Student: The target is RNA 2',3'-cyclic phosphodiesterase, and the binder is a 64-residue minibinder.
Target sequence: MRLFVALEISREVRENLAALMDELRGRIAQARWLRAENLHVTLKFMGEAGLEKMEGIRAALAGVRTVAPVEMEFRGLGCFPEARRARVLWVDAAAGPELARLAAGIEDALEPLEFGREQREFSSHLTVARFPQGPGDARKLQAALDEYGKRSHGRHTAREFCLYQSELQQGGSKYTRLACWPLNGAGDSA
Starting binder, the first baseline: MEEKFELTKKQKEDILKKNPNAKAAPPPSSEEYTSYYFQKDGKDYFIEIDPNGKITLIIEPSLN

The predicted pose of the binder on its target:
Amino acid sequence: MRLFVALEISREVRENLAALMDELRGRIAQARWLRAENLHVTLKFMGEAGLEKMEGIRAALAGVRTVAPVEMEFRGLGCFPEARRARVLWVDAAAGPELARLAAGIEDALEPLEFGREQREFSSHLTVARFPQGPGDARKLQAALDEYGKRSHGRHTAREFCLYQSELQQGGSKYTRLACWPLNGAGDSA
Amino acid sequence: MEEKFELTKKQKEDILKKNPNAKAAPPPSSEEYTSYYFQKDGKDYFIEIDPNGKITLIIEPSLN
């Protein structure tokens, strides 16, 4: 099974991002847009895991220490590496340091199960599009980046983190939520 | 115009060691997908890893 750990977004934020994506779809023809129902803030991408590891994974994630719900503001529009060479289009999921600490705690919990640590600095973001064949007319993309660079797409307070299965299908990935744990200061701390 | 080559994991690591200023995309939100970018000798280089772990080196003439 291909697994990842993520925060859900609210219906309001999802609808705001869907509207953004619909607006930009007519202006940025080369973009391959994600489906709105698949939008999440990923905390850990785990890759392939055998069924024999599932009990251990659930137990490890249940023990992750949490302090409080995570407040996020979704804002801006950015790309990698830059508009003329864009491969990825994203929005920030701006939060306090508690989000990076949660991501680190999940890494700590999963490392003994042979899920290696992410070497890159944690970046709280939400991918909205990819450019498998490049961005096409970079002026249109740059104009969108300039227009939306400081715009808010709404706020959401995440009250749980969840484990998902990802399955590649015709037309994109299907995500199945396997388990969730509250962000309320409860953990397997006994 | 562009050239594409499939890489092994070792070839990817060797190229990145030789190009320590390479930029990396933020971790993907829902799929294992990584992109690295650097510029060298008037060309743009991308190393892209798809959800199946296939590694592709993409070389394009620089736009500058």
The structures and binding effects we discuss are all computed predictions, not measurements. The first mutant is Glu48→Gln/Pro51→Ala. Is it worse at binding the target than the baseline?

Tutor: In the baseline, Glu48, on the binder's third strand, forms a salt bridge with the target's Arg87, while Pro51, in a loop, only grazes the target's Arg2. The mutant is not predicted to be worse; it comes out equivalent, so the baseline stays. Gln48 keeps just a slight contact with Arg87, and Ala51 has no steady partner. Binder residues Glu32 and Ser35 also lose their packing on the target's Phe45 and Phe80. One possible reason for the small effect is that the binder's Glu60 also pairs with Arg87, so some negative charge remains there.

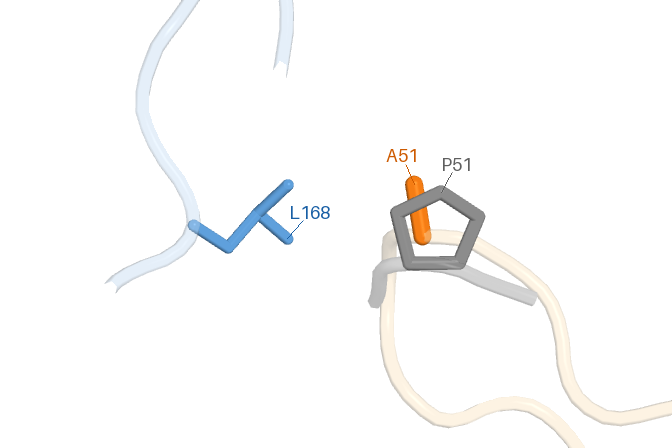
Close-up of Pro51→Ala, with the old side chain gray, the new one orange and the target's Leu168 blue; the old binder is laid onto the new pose. These views use one predicted model apiece and draw its polar contacts as dashes; a bond that most other predictions lack is treated as absent in the text.

Student: Next is Lys23→Leu/Ser29→Leu, both in the loop before the second strand. Is this pair harmful or helpful to the complex?

Tutor: Lys23 lies against the target's Phe80, and Ser29 makes light contact with the target's His40, Thr42, His125 and Thr127. The prediction is neither; the pair is roughly neutral, and the baseline is unchanged. Leu23 still covers Phe80, which binder residue Pro26 now touches too. Leu29 has only light contact with Thr42 and His125. Position 23 can probably lose its charge because either side chain offers carbon surface to Phe80.

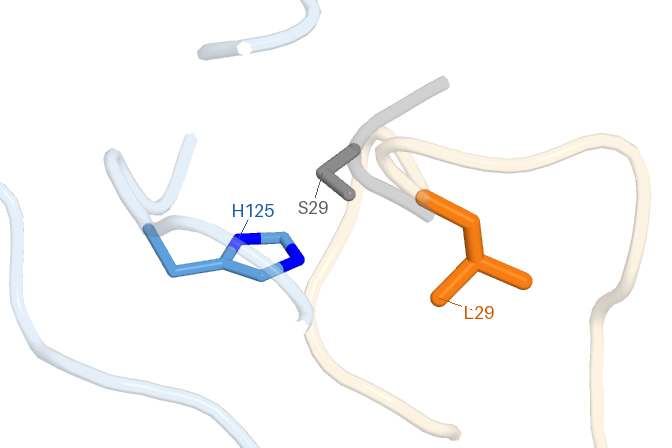
Close-up of Ser29→Leu with the target's His125; the old binder is laid onto the new pose.

Student: Ser29→Leu appears again, now with Ile58→Tyr on the fourth strand. Compare this mutant with the baseline: which is predicted to bind more tightly?

Tutor: Ser29 has the same light contacts as before, and Ile58 merely brushes the target's Arg87. Neither is favored; the two are predicted to be equivalent, so the baseline remains. Leu29 now packs against the target's His40, but Tyr58 touches Arg87 no more firmly than Ile58 did, and the binder's Pro27 loses its contact with the target's Glu118. The gain at one loop position may be offset by the loss at the other.

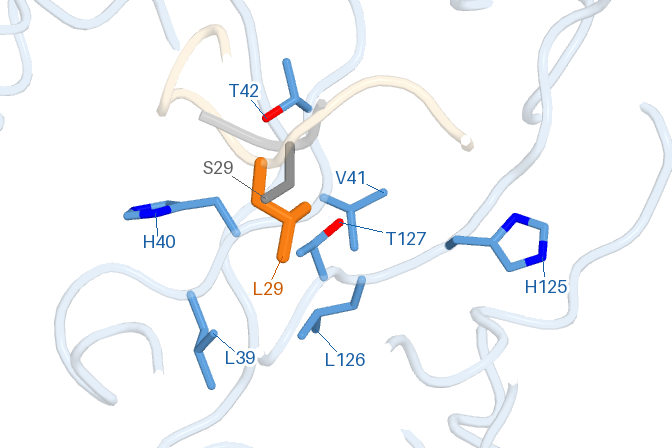
Close-up of Ser29→Leu with the target's Leu39, His40, Val41, Thr42, His125, Leu126 and Thr127.

Student: Now a single replacement in that loop, Pro27→Gly. Is the mutant worse than the baseline?

Tutor: Pro27 packs on the target's Glu118 and Arg120, and its backbone hydrogen-bonds to His125. The mutant isn't worse; it is predicted to bind better, and Gly27 is carried forward in the new baseline. Those contacts give way to a hydrogen bond between the backbones of Gly27 and the target's Ser123. With no side chain, glycine may let the two backbones come together more easily.

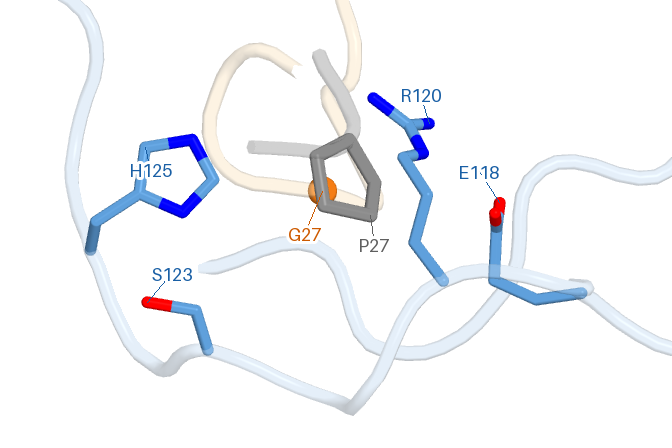
Close-up of Pro27→Gly with the target's Glu118, Arg120, Ser123 and His125.

Student: On that new baseline, take Ala25→Val/Glu48→Arg. Harmful or helpful?

Tutor: Ala25 sits on the target's Phe80, with a backbone hydrogen bond to Arg120. Glu48 has its salt bridge with the target's Arg87. The pair is predicted to be harmful, and by a large margin, so both replacements are dropped. The modelled complex is too uncertain to give contacts worth reading. Putting a positive Arg48 near a positive Arg87 is a plausible problem, but Val25 came along with it, so the blame can't be assigned.

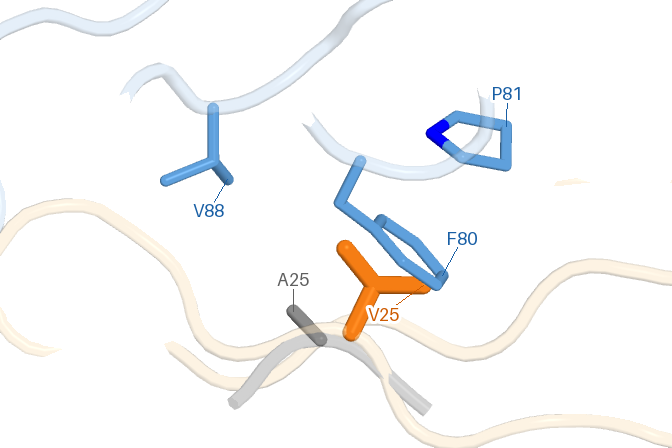
Close-up of Ala25→Val with the target's Phe80, Pro81 and Val88; the mutant is laid onto the earlier design's pose.

Student: What about Phe46→Asp, on the third strand? Which is predicted to bind more tightly, the mutant or the baseline?

Tutor: Phe46 packs on the target's Pro81 and Arg87. The baseline is predicted to bind more tightly, so Phe46 stays. Asp46 does form a salt bridge with the target's Arg85, and binder residues Glu48 and Glu60 pick up salt bridges with Arg130 and Arg85. Against that, Tyr37 loses its hydrogen bond to Arg85, Leu63 its packing on Arg84, and Ser30 its packing on Phe4. The added charge pairs apparently don't make up for the lost aromatic surface.

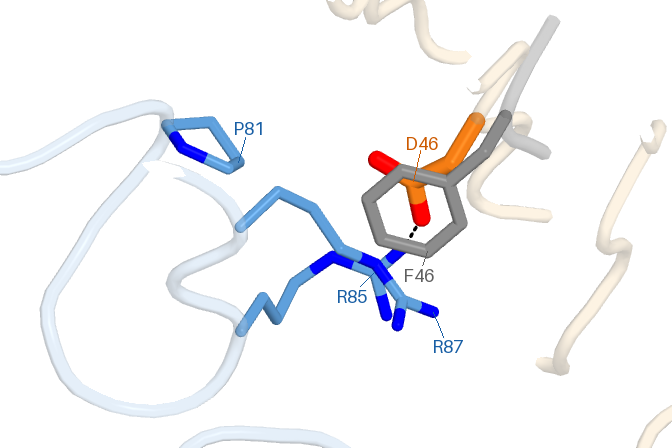
Close-up of Phe46→Asp with the target's Pro81, Arg85 and Arg87.

Student: The next mutant is Pro26→Trp/Leu63→Glu. Is it worse than the baseline?

Tutor: Pro26 rests on the target's Trp90 and His125, and Leu63, near the binder's C-terminus, packs on the target's Arg84. Yes, it is predicted to be far worse, and the baseline stands. The whole binder shifts. Trp26 ends up against Glu118, and Glu63 has only a weak contact with Arg85. The backbone hydrogen bonds from Ala25 to Arg120 and between Gly27 and Ser123 both disappear. Tryptophan may simply be too large for the space proline filled, though the pair doesn't separate its effect from that of Glu63.

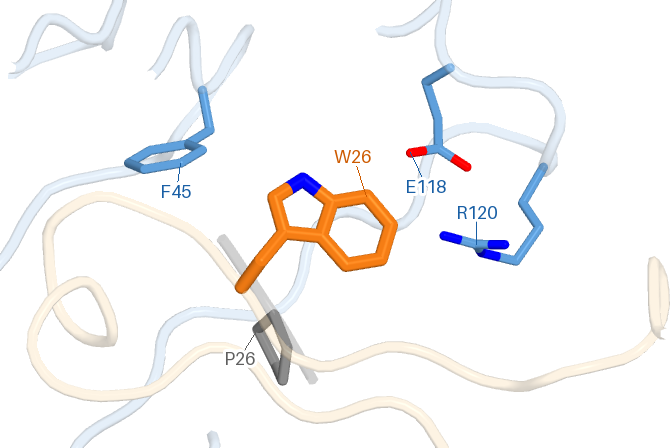
Close-up of Pro26→Trp with the target's Phe45, Glu118 and Arg120; the old binder is laid onto the new pose.

Student: Then Glu32→Gly/Ile58→Asp. Harmful or helpful to the complex?

Tutor: Glu32, in a loop, packs on the target's Phe45, and Ile58 lightly touches Arg87. The prediction is helpful, and both replacements join the baseline. Gly32 retains a faint contact with Phe45, while Asp58 forms a salt bridge with Arg87. The binder's Glu48 switches its salt bridge from Arg87 to Arg130, and Pro51 now packs on Arg2 and Phe45, though Lys23 leaves Phe80. A negative charge facing Arg87 makes chemical sense, but the gain belongs to the pair.

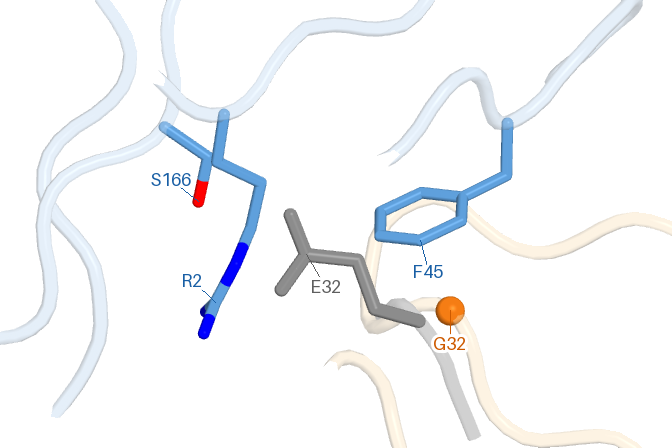
Close-up of Glu32→Gly with the target's Arg2, Phe45 and Ser166.

Student: With those in place, compare Ala24→Val/Leu63→Gly with the baseline. Which is predicted to bind more tightly?

Tutor: Ala24 packs on the target's Arg120, and Leu63 on Arg84. Neither; they are predicted to be equivalent, and the baseline is kept. Val24 holds the same contact with Arg120, Gly63 loses its contact altogether, and the binder's Lys23 returns to Phe80. Leu63 may therefore contribute little through its side chain.

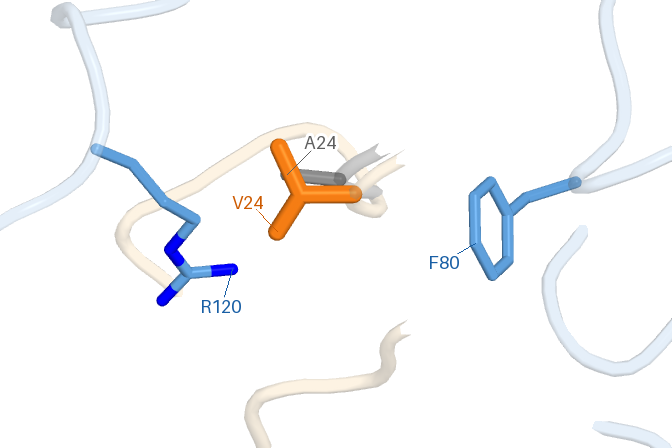
Close-up of Ala24→Val with the target's Phe80 and Arg120.

Student: Asp58→Gln/Glu60→Asp changes two neighbors on the fourth strand. Is this mutant worse?

Tutor: Both residues form salt bridges with the target's Arg87. Even so, the mutant is predicted to be equivalent, not worse, and the baseline doesn't change. Gln58 and Asp60 each make only slight contact with Arg87. The contacts don't explain why losing both salt bridges costs so little. The result also cautions against crediting the earlier gain to Asp58 alone.

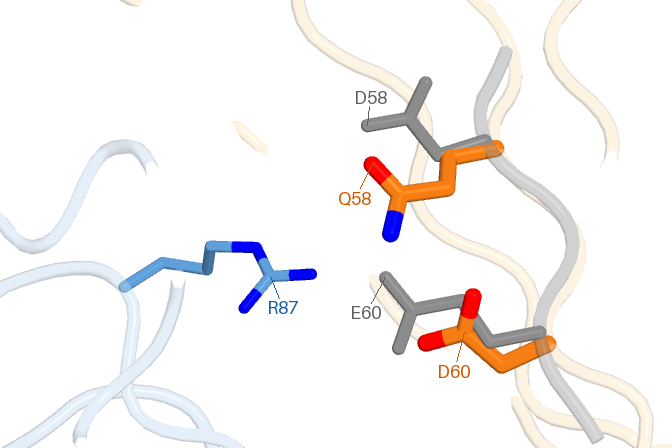
Close-up of Asp58→Gln/Glu60→Asp with the target's Arg87.

Student: Now Tyr37→Trp, on the second strand. Harmful or helpful?

Tutor: Tyr37 packs on the target's Phe80, Pro81 and Arg85, and also hydrogen-bonds to Arg85. The replacement is predicted to be neither, roughly neutral, so Tyr37 remains in the baseline. Trp37 packs on the same three residues without the hydrogen bond. A broad aromatic side chain seems to be what matters most here.

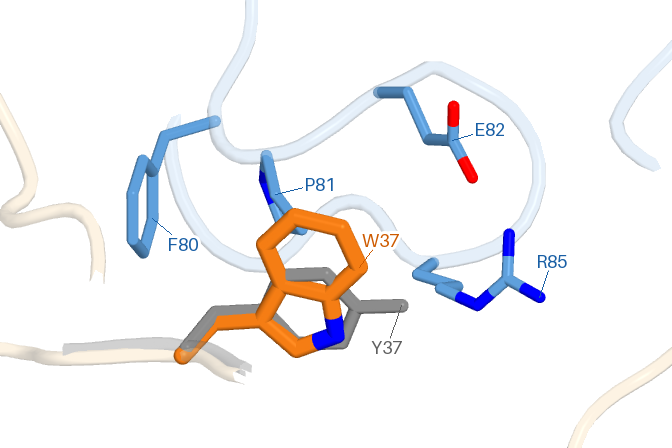
Close-up of Tyr37→Trp with the target's Phe80, Pro81, Glu82 and Arg85.

Student: Next, Ala25→Gly/Leu63→Lys. Which is predicted to bind more tightly, this mutant or the baseline?

Tutor: Ala25 packs on the target's Phe80 and has its backbone hydrogen bond to Arg120, while Leu63 packs on Arg84. Neither is ahead; the prediction is equivalence, and the baseline holds. Gly25 keeps only faint contact with Phe80 and Arg120, and Lys63 has no steady contact. The binder's Lys23 and Pro26 both move onto Phe80, which may compensate for what Gly25 gives up.

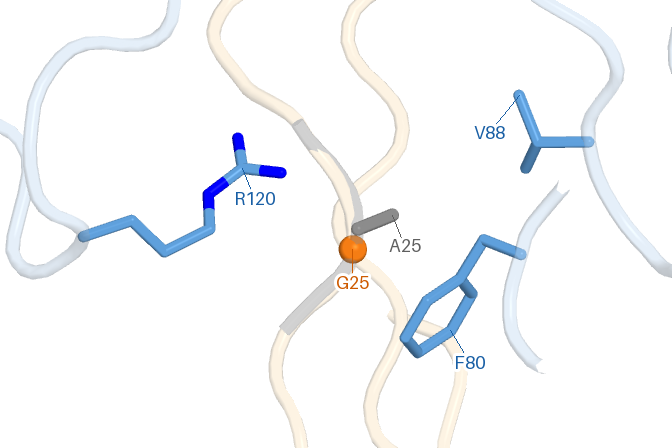
Close-up of Ala25→Gly with the target's Phe80, Val88 and Arg120.

Student: Then Glu31→Asp/Ser35→Asp. Is that worse than the baseline?

Tutor: Glu31, in the loop, packs on the target's Leu34, and Ser35, on the second strand, packs on Phe80. It is not worse; the mutant is predicted to be better, and both aspartates enter the baseline. Asp31 and Asp35 each form a salt bridge with the target's Arg130, and Asp35 still packs on Phe80. Glu48 gives up its own bridge to Arg130, and Ser30 trades a hydrogen bond to Tyr175 for one to Thr42. Negative charge close to Arg130 probably helps, but the two contributions can't be separated.

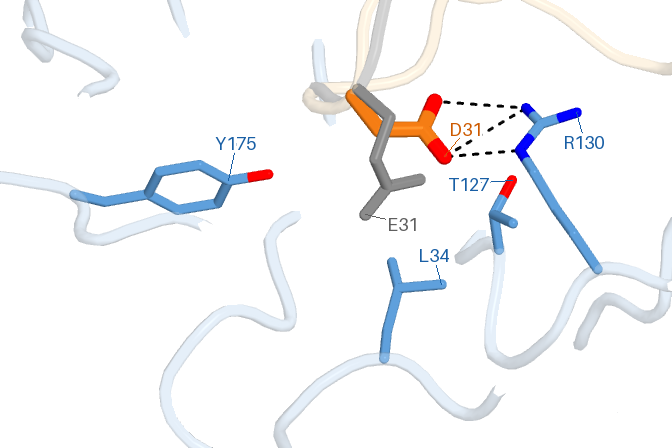
Close-up of Glu31→Asp with the target's Leu34, Thr127, Arg130 and Tyr175.

Student: Would more acid there do the same? Tyr33→Glu is the next replacement. Harmful or helpful?

Tutor: Tyr33, also in the loop, packs on the target's Arg130. The prediction is neither, roughly neutral, and Tyr33 stays. Glu33 packs on Arg130 and adds a salt bridge, but Asp31 leaves Arg130 for Arg2 and Ser166, and Pro51 loses Phe45. With Arg130 already paired to acids, another may mostly rearrange the charges.

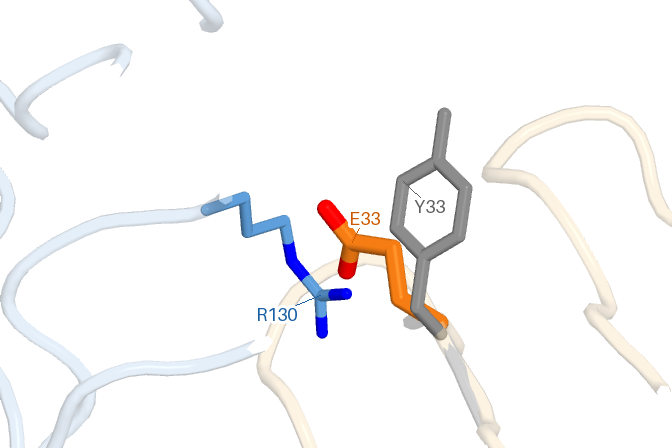
Close-up of Tyr33→Glu with the target's Arg130.

Student: Compare Gly32→Met/Asp35→Ser with the baseline. Which is predicted to bind more tightly?

Tutor: Gly32 barely reaches the target's Phe45, while Asp35 packs on Phe80 and pairs with Arg130. The baseline is predicted to bind more tightly, so neither replacement is kept. Met32 packs on Phe4 and Phe45, and Ser35 stays on Phe80 with a hydrogen bond to Arg130 in place of the salt bridge. The binder's Ser30 loses its hydrogen bond to Thr42 and its packing on Tyr175. The lost charge at position 35 may contribute, but Met32 could matter as well.

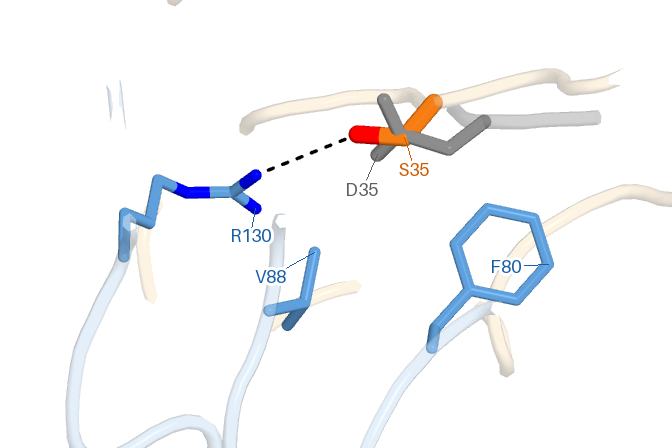
Close-up of Asp35→Ser with the target's Phe80, Val88 and Arg130.

Student: Now Asp31→His/Asn64→Asp. Is this mutant worse?

Tutor: Asp31 has its salt bridge with the target's Arg130, and Asn64, the last residue, lightly touches Arg84 and Arg85. No, it is predicted to be better, and both replacements are carried forward. His31 packs among the target's Leu34, Asn38, His40, Thr127 and Tyr175, with a hydrogen bond to Tyr175. Asp64 forms salt bridges with Arg84 and Arg85. Elsewhere in the binder, Ser29 bonds to Arg120, Ser30 exchanges Thr42 for Thr127, and Glu48 pairs with Arg130 again. An aromatic, polar side chain suits the mixed surroundings at 31, and an acid suits the arginines near 64, though the pair shares the credit.

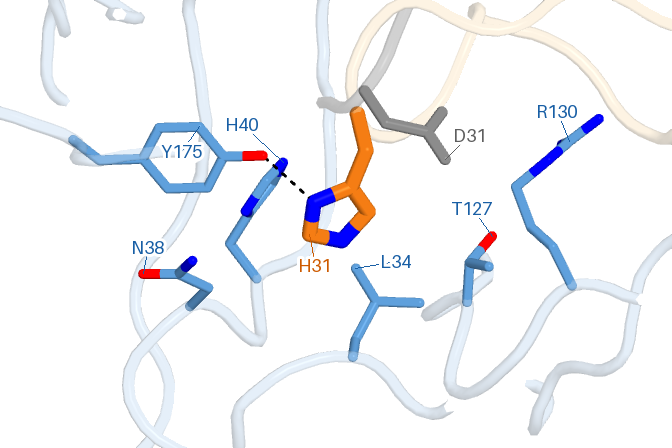
Close-up of Asp31→His with the target's Leu34, Asn38, His40, Thr127, Arg130 and Tyr175.

Student: And Asp44→Trp/Pro51→Trp? Harmful or helpful?

Tutor: Asp44, on the third strand, packs on and pairs with the target's Arg85, and Pro51 packs on Arg2. The pair is predicted to be harmful, with a large loss, so the baseline stays. Trp44 still packs on Arg85 but has no charge to pair with it, and Trp51 covers Arg2 and Phe45. Meanwhile His31 loses Leu34 and Asn38, and Ser30 loses its hydrogen bond to Thr127. Two bulky side chains may disturb the fit, but which one does more harm is unknown.

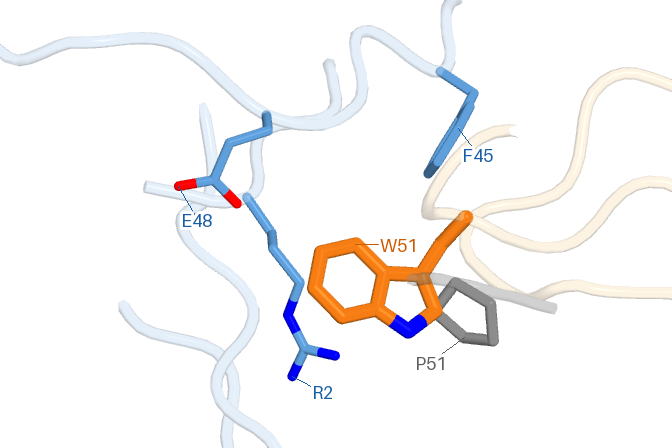
Close-up of Pro51→Trp with the target's Arg2, Phe45 and Glu48.

Student: Which design is the overall best, then?

Tutor: It is the baseline that came out of Asp31→His/Asn64→Asp. Relative to the start it carries Pro27→Gly, Glu31→His, Glu32→Gly, Ser35→Asp, Ile58→Asp and Asn64→Asp, and it is predicted to bind far better.
Final binder: MEEKFELTKKQKEDILKKNPNAKAAPGPSSHGYTDYYFQKDGKDYFIEIDPNGKITLDIEPSLD

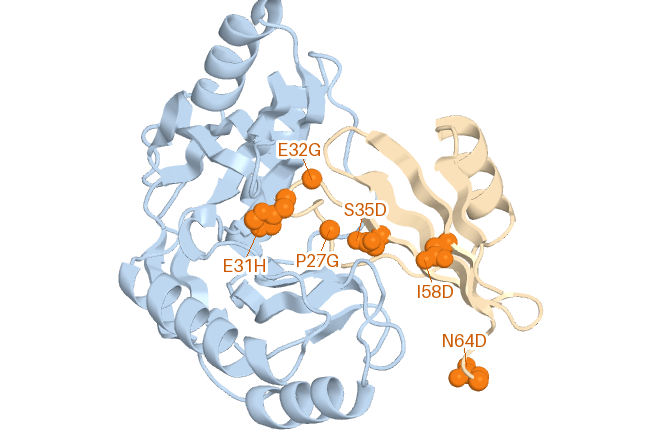
The whole final complex, with the target pale blue, the binder pale orange and the side chains that differ from the start shown as orange spheres.

Student: So what does this target want from a binder?

Tutor: The predictions favor a binder that matches a surface rich in arginine but broken up by aromatic patches. On the strands, position 37 wants a large aromatic, Tyr or Trp, against Phe80, Pro81 and Arg85. Position 46 wants Phe, since Asp alone there is predicted to weaken binding despite its new salt bridge.

Acids suit positions 35, 44 and 64, facing Arg130, Arg85 and the Arg84/Arg85 pair, though the support for each comes from paired replacements. Around Arg87 the picture is looser: Asp58 arrived with a gain, yet weakening the contacts of 58 and 60 together cost nothing noticeable. At 48, Gln is tolerated in one pair, while Arg belongs to a pair with a large predicted loss, so a positive charge there is a risk.

In the loop, Gly27 has the clearest support, because it was tested alone. His31 looks well suited to its mixed pocket, and Gly32 is a sensible choice, both with the doubt that comes from pairs. Position 33 accepts Tyr or Glu, and 23, 24 and 29 tolerate the modest changes tried.

What to avoid is bulk where the fit looks close: Trp at 26, and Trp at 44 and 51 together, all appear in mutants with large predicted losses. Nor is counting salt bridges enough. A new charge pair seems to help only when the packing around it survives.